User: How can a small helical binder hold a surface where aromatic rings sit among charged side chains? The target is the bacterial FAD assembly factor SdhE, and the minibinder has 68 residues.

Target: MNTQAPEHVDDLRRRLMYQSDHRGTKEMDIILGRFARDYVPDFSAEELADYANVLQLNDVDLYNWVTGQATPPANVVTPVLRKLLDHQPFDR

Starting binder: SKEETKKEVIEKFSDYYKEYIEFKRRRGEPVDLSIEEIIDFIDYILYLKNNLSPETTKELYELEDLLQ

Predicted structure:
């Protein structure tokens, strides 16, 4: 009850892959699903934890940042969020 | 058997299964009764339904292992 065992790295990886493909809009499924397919298989445990936090961000915000319609606050940008922002404009 | 495990998963988690069918329908994705589809259903519960008890989480992983 007061202890949350850490998710096993393989289970976390599987969860983040699944969550990336099932965001709930076609655009976000494509953006995050493609990124996850390209990066998550090779993420370290630290990068997986970083990405898990990225996926907790608001999808409207993530969309606007990825598409260049807004700039994320500096204090939100992590190494994995930076990779996401650099990974793909839609038609690359 | 894997077929018996499949039936057990659907029966035990039938409320989630109704939601899963609708979820797949909204995405334009077919649902069949293949082993792979039931593994996907277990993943749906594990990864998209927050606040599962540790007991339910363990049971779902064990059922998934039996199907793999």

Expert: It has to cover the rings while accommodating the charges. All structures and binding effects here are computed, not measured.

In the starting design, our first lead, binder Asp40, Asp43, Tyr44, Tyr47 and Leu48 on helix 2 surround target Tyr18. On helix 1, binder Phe23 and Arg27 meet target His22, in a loop. On helix 3, binder Tyr61 rests against target Asp11, and binder Glu64 pairs with target Arg14.

User: Could Y44F with Y47H cost the binder some of its grip?

Expert: Yes, the predicted grip loosens greatly. Binder Tyr44 lies against target Tyr18, while binder Tyr47 spans target Arg14, Arg15 and Tyr18. The mutant has no reliable placement. A smaller, more polar histidine may cover that patch poorly, but the two mutations cannot be separated.

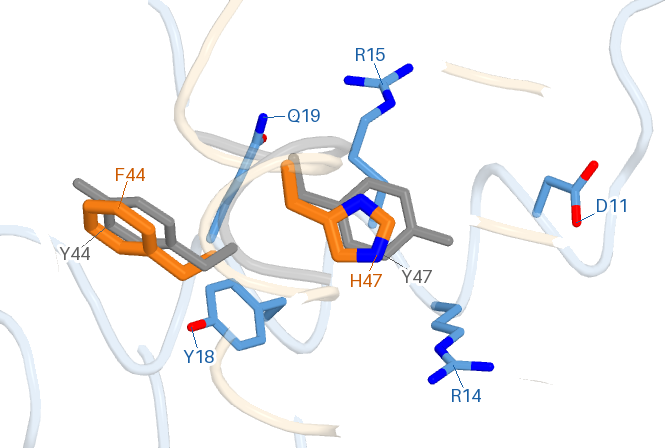
Y47H and Y44F, old side chains gray and new ones orange, with target Arg14, Arg15 and Tyr18 in blue. These views use one predicted model apiece and draw its polar contacts as dashes; only those that persist from model to model count as bonds in the text.

User: Predict the effect of R27S with Y44F on complex formation.

Expert: Complex formation is predicted to be disfavoured. Binder Arg27 forms a salt bridge with target Asp29, hydrogen-bonds to the backbone of target Asp21 and leans on target His22. Serine is probably too short to do this, though the mutant's pose is uncertain and Y44F may contribute.

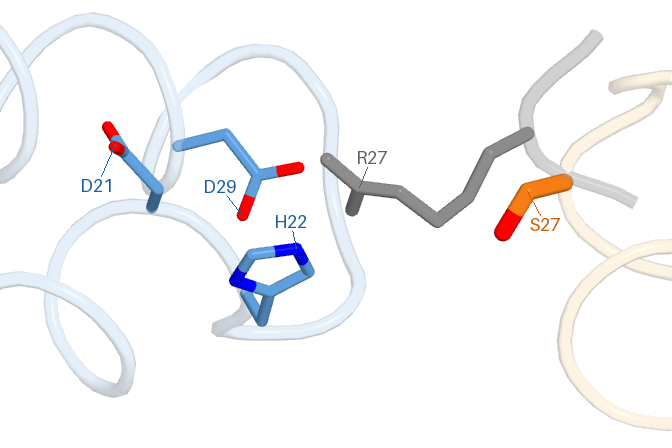
R27S with target Asp21, His22 and Asp29.

User: How do D40Y and Y47H affect recognition of the target?

Expert: Predicted recognition suffers badly. Binder Asp40 hydrogen-bonds to target Tyr18, and binder Tyr47 covers the same residue. Replacing both plausibly disrupts the fit around that ring, and no dependable pose emerges.

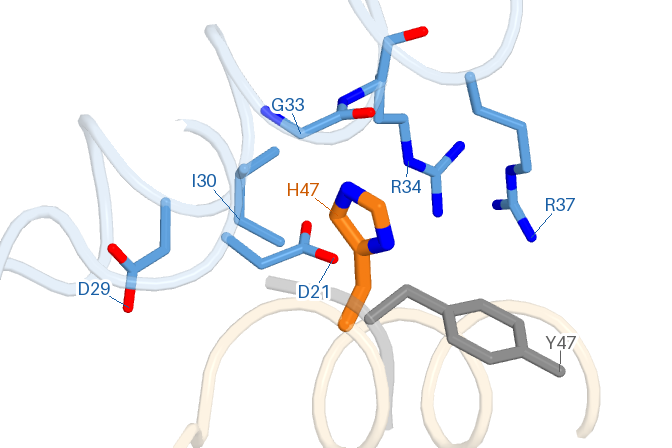
Y47H, with the lead overlaid on the mutant's pose, near target Asp29, Ile30 and Arg34.

User: Does Y17R with Y47F retain, exceed or fall short of the current lead's binding?

Expert: It is predicted to exceed it, and both mutations carry forward. Binder Phe47 keeps the packing against target Arg14, Arg15 and Tyr18, plus the backbone hydrogen bond to target Gln19, so the hydroxyl appears dispensable. Binder position 17, on helix 1, makes no lasting target contact either way. The contacts do not reveal which mutation helps.

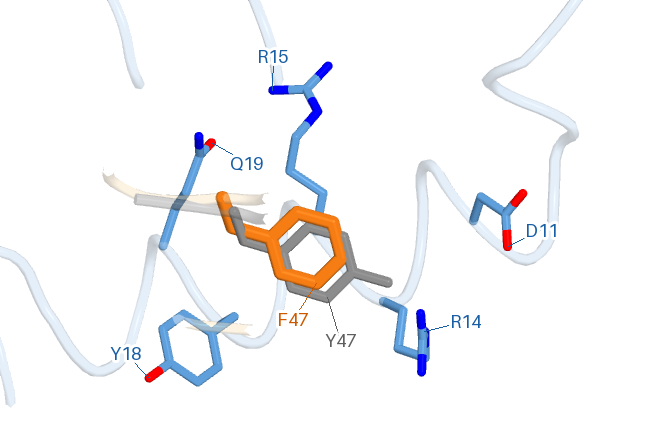
Y47F with target Arg14, Arg15, Tyr18 and Gln19.

User: Could L48K weaken the grip?

Expert: Yes, the modelled grip loosens sharply. Binder Leu48 nestles against target Tyr18 and His22, whereas the lysine mutant cannot be placed confidently. Burying a charge against those rings, near a pair of target arginines, is probably costly.

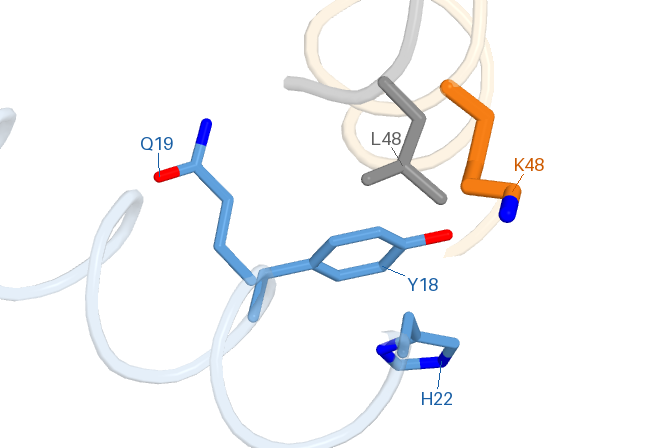
L48K with target Tyr18, Gln19 and His22.

User: What does Y44W do to complex formation?

Expert: It is predicted to leave it about the same, so the lead keeps Tyr44. That binder residue now only grazes target Tyr18. Tryptophan lies more fully against the ring, but the added contact brings no evident gain.

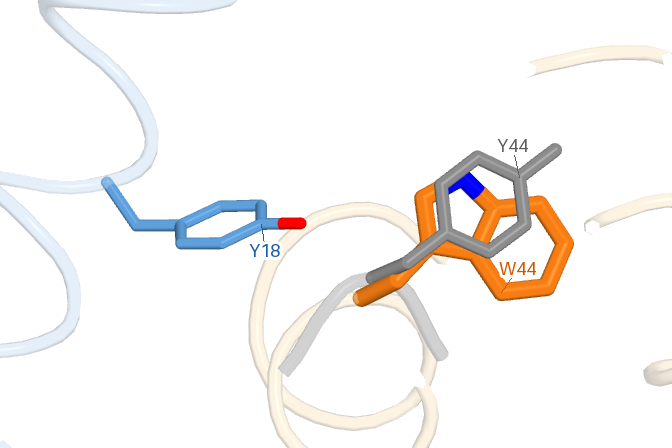
Y44W with target Tyr18.

User: How does recognition respond to L48M with N50D?

Expert: Predicted recognition improves, making this mutant the current lead. Binder Met48 touches target Tyr18 and His22 as leucine does, and its flexible, nonpolar chain may fit them better. Binder position 50, in a loop, has no persistent target contact, though a negative charge could suit the site's arginines from afar. Neither mutation can take sole credit.

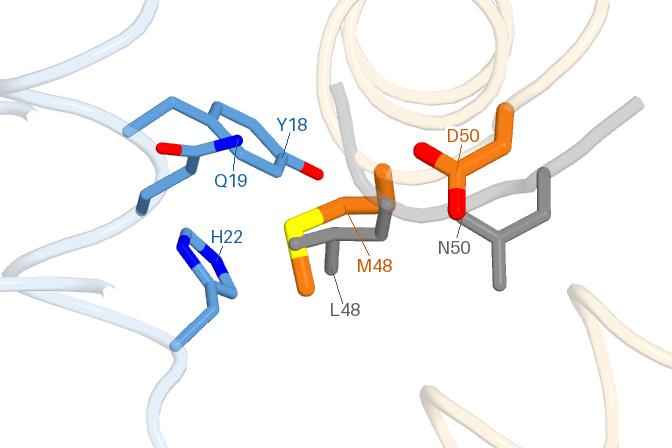
L48M and N50D with target Tyr18, Gln19 and His22.

User: Does R27H with F47E match the current lead's binding?

Expert: It falls far short in the prediction, with no trustworthy pose. Histidine probably cannot replace binder Arg27's salt bridge to target Asp29. Glutamate might seem suited to target Arg14 and Arg15, but it removes the binder ring that lies against them and target Tyr18. Either loss could matter.

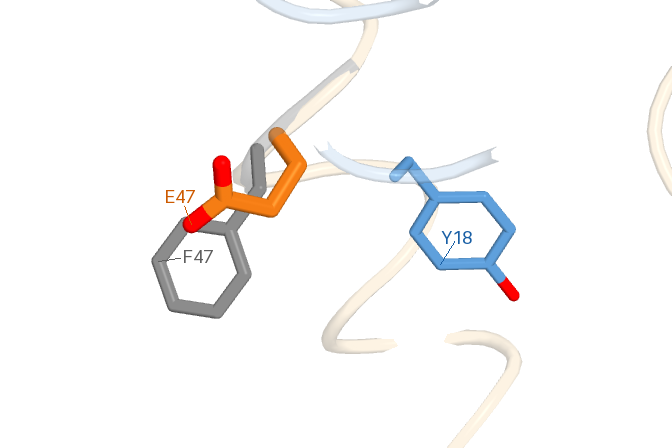
F47E, with the lead overlaid on the mutant's pose, near target Tyr18.

User: Could D43L cost some grip?

Expert: No, the predicted grip tightens, and D43L joins the lead. Binder Asp43 forms a salt bridge with target Arg14 and touches target Tyr18; leucine keeps only the Tyr18 contact. Nonpolar cover for that ring seems worth more than the charge pair, perhaps because aspartate is costly to strip of water.

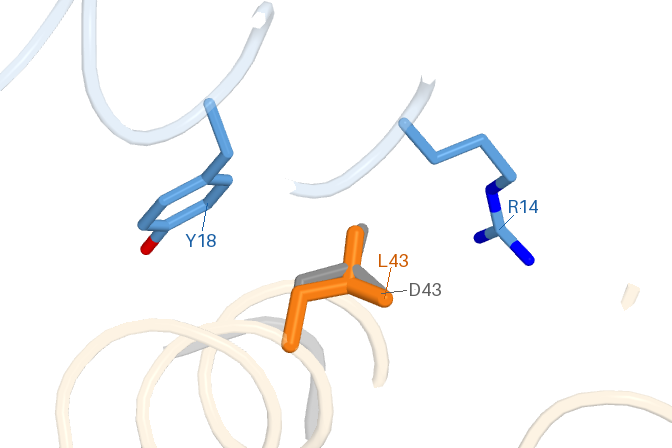
D43L with target Arg14 and Tyr18.

User: Predict the effect of S53N on complex formation.

Expert: It is expected to be essentially unaffected, and the lead keeps Ser53. Neither side chain at this binder loop position makes steady contact with the target.

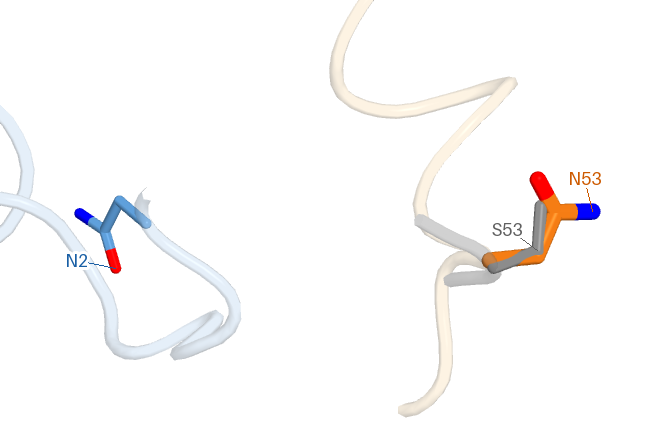
S53N with target Asn2.

User: What happens to recognition with L43K?

Expert: Predicted recognition suffers. Binder Lys43 still lies against target Tyr18, as leucine does, but brings a positive charge close to target Arg14. Repulsion is the likely cost. Leucine thus fares better here than either charged residue.

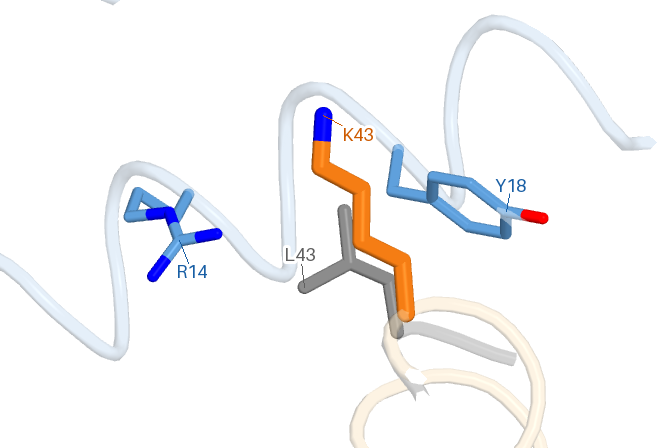
L43K with target Arg14 and Tyr18.

User: Does Y44V retain, exceed or fall short of the current lead's binding?

Expert: It is predicted to fall far short, with no reliable pose. Binder Tyr44 only brushes target Tyr18, so the contacts do not explain this. Valine's branching may destabilise helix 2, or a large ring may support the binder's fold, which would fit the tolerance of tryptophan.

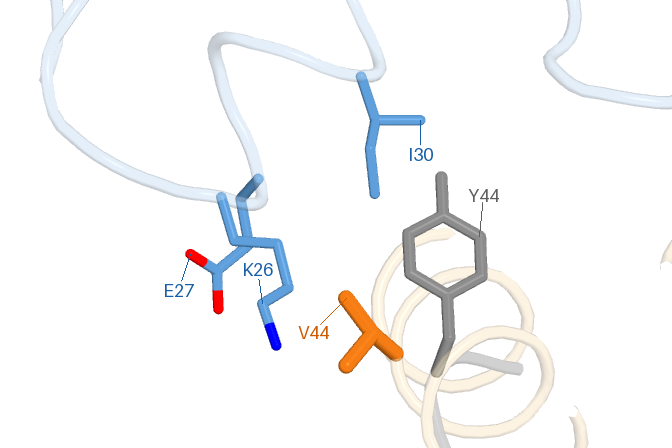
Y44V, with the lead overlaid on the mutant's pose, near target Lys26, Glu27 and Ile30.

User: Could D40G with Y44R loosen the grip?

Expert: Yes, the computed grip loosens greatly, and the placement becomes uncertain. Glycine removes binder Asp40's hydrogen bond to target Tyr18 and may weaken the helix. Arginine puts a positive charge in place of the binder's ring, near an already arginine-bearing target patch. Their shares of the loss are unknown.

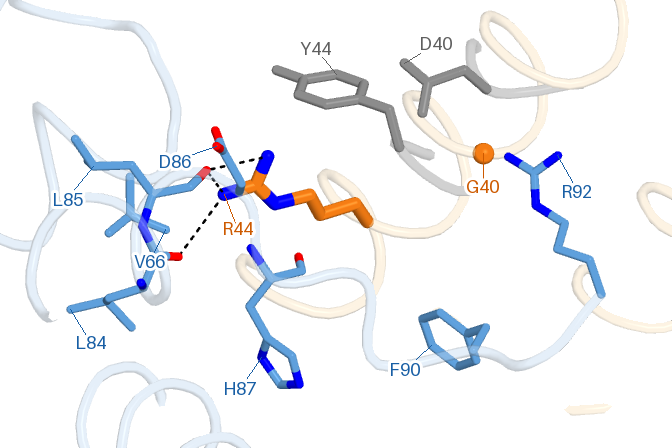
Y44R and D40G, with the lead overlaid on the mutant's pose, near target Asp86, His87 and Phe90.

User: How does complex formation fare with F23V and Y44E?

Expert: It is predicted to be strongly disfavoured. Binder Phe23 rests on target His22, and binder Tyr44 skims target Tyr18. Without these two binder rings no convincing pose appears, perhaps through lost packing at the interface or within the binder.

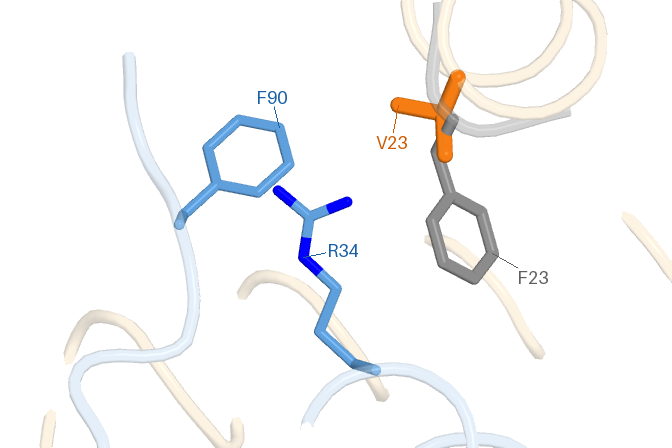
F23V, with the lead overlaid on the mutant's pose, near target Arg34 and Phe90.

User: How do R27L and F47W affect recognition?

Expert: Modelled recognition suffers severely, leaving the pose unresolved. Leucine cannot reproduce binder Arg27's polar bonds to target Asp21 and Asp29. Tryptophan may be too bulky where binder Phe47 meets the target helix, but neither mutation is tested alone.

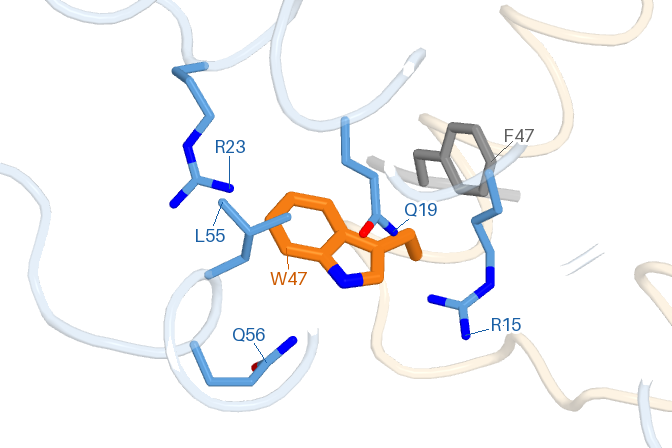
F47W, with the lead overlaid on the mutant's pose, near target Arg15, Gln19 and Arg23.

User: How does F47Y with E64L compare with the current lead?

Expert: Its predicted binding falls far short. Binder Tyr47 keeps phenylalanine's contacts, but binder Leu64 hardly reaches target Arg14, and binder Met48 loses a contact it has in the lead with target Gln19. Losing binder Glu64's salt bridge may matter especially because D43L has removed the other one to target Arg14. The restored hydroxyl could also contribute.

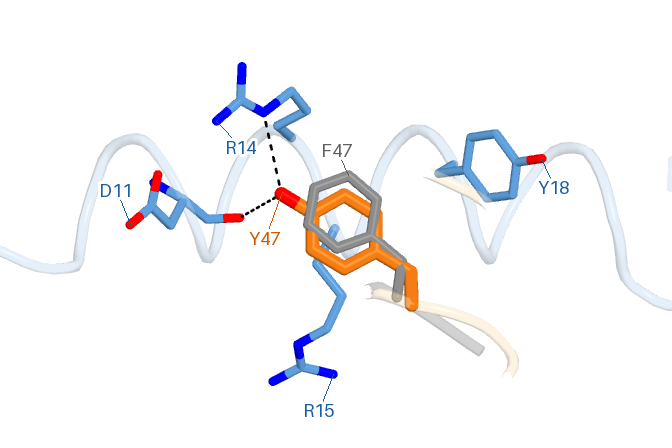
F47Y with target Asp11, Arg14, Arg15 and Tyr18.

User: Which design is best overall?

Expert: The one carrying Y17R, D43L, Y47F, L48M and N50D. Its predicted binding is far better than the starting design's, and its interface is modelled confidently.

Final binder: SKEETKKEVIEKFSDYRKEYIEFKRRRGEPVDLSIEEIIDFILYILFMKDNLSPETTKELYELEDLLQ

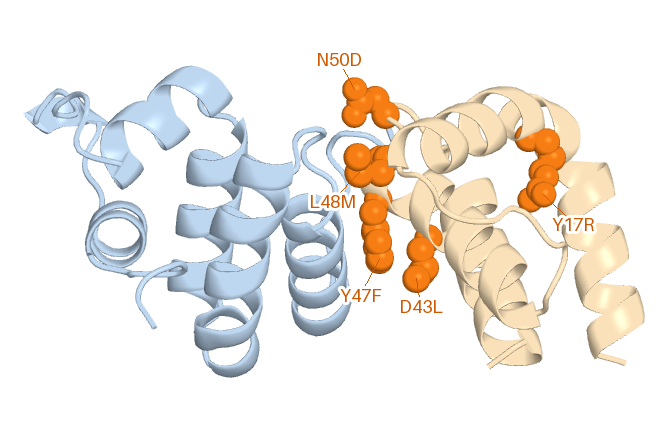
The final complex, target pale blue and binder pale orange, with the side chains changed from the start as orange spheres.

User: What does this target want from a binder?

Expert: The predictions favour nonpolar cover around target Tyr18, from leucine at binder position 43, phenylalanine at 47 and methionine at 48, with binder Asp40 supplying a hydrogen bond. Around that centre they favour complementary charges: binder Arg27 for target Asp29, and binder Glu64 for target Arg14. Binder Phe23 and Tyr61 add rings against target His22 and Asp11, respectively. Binder position 44 does best with a large aromatic, despite its light contact.

They argue against lysine at binder positions 43 and 48, and valine at 44. Histidine, glutamate or tryptophan at 47, and replacing binder Phe23, Arg27, Asp40 or Glu64, also look unfavourable, although that evidence comes only from paired mutations.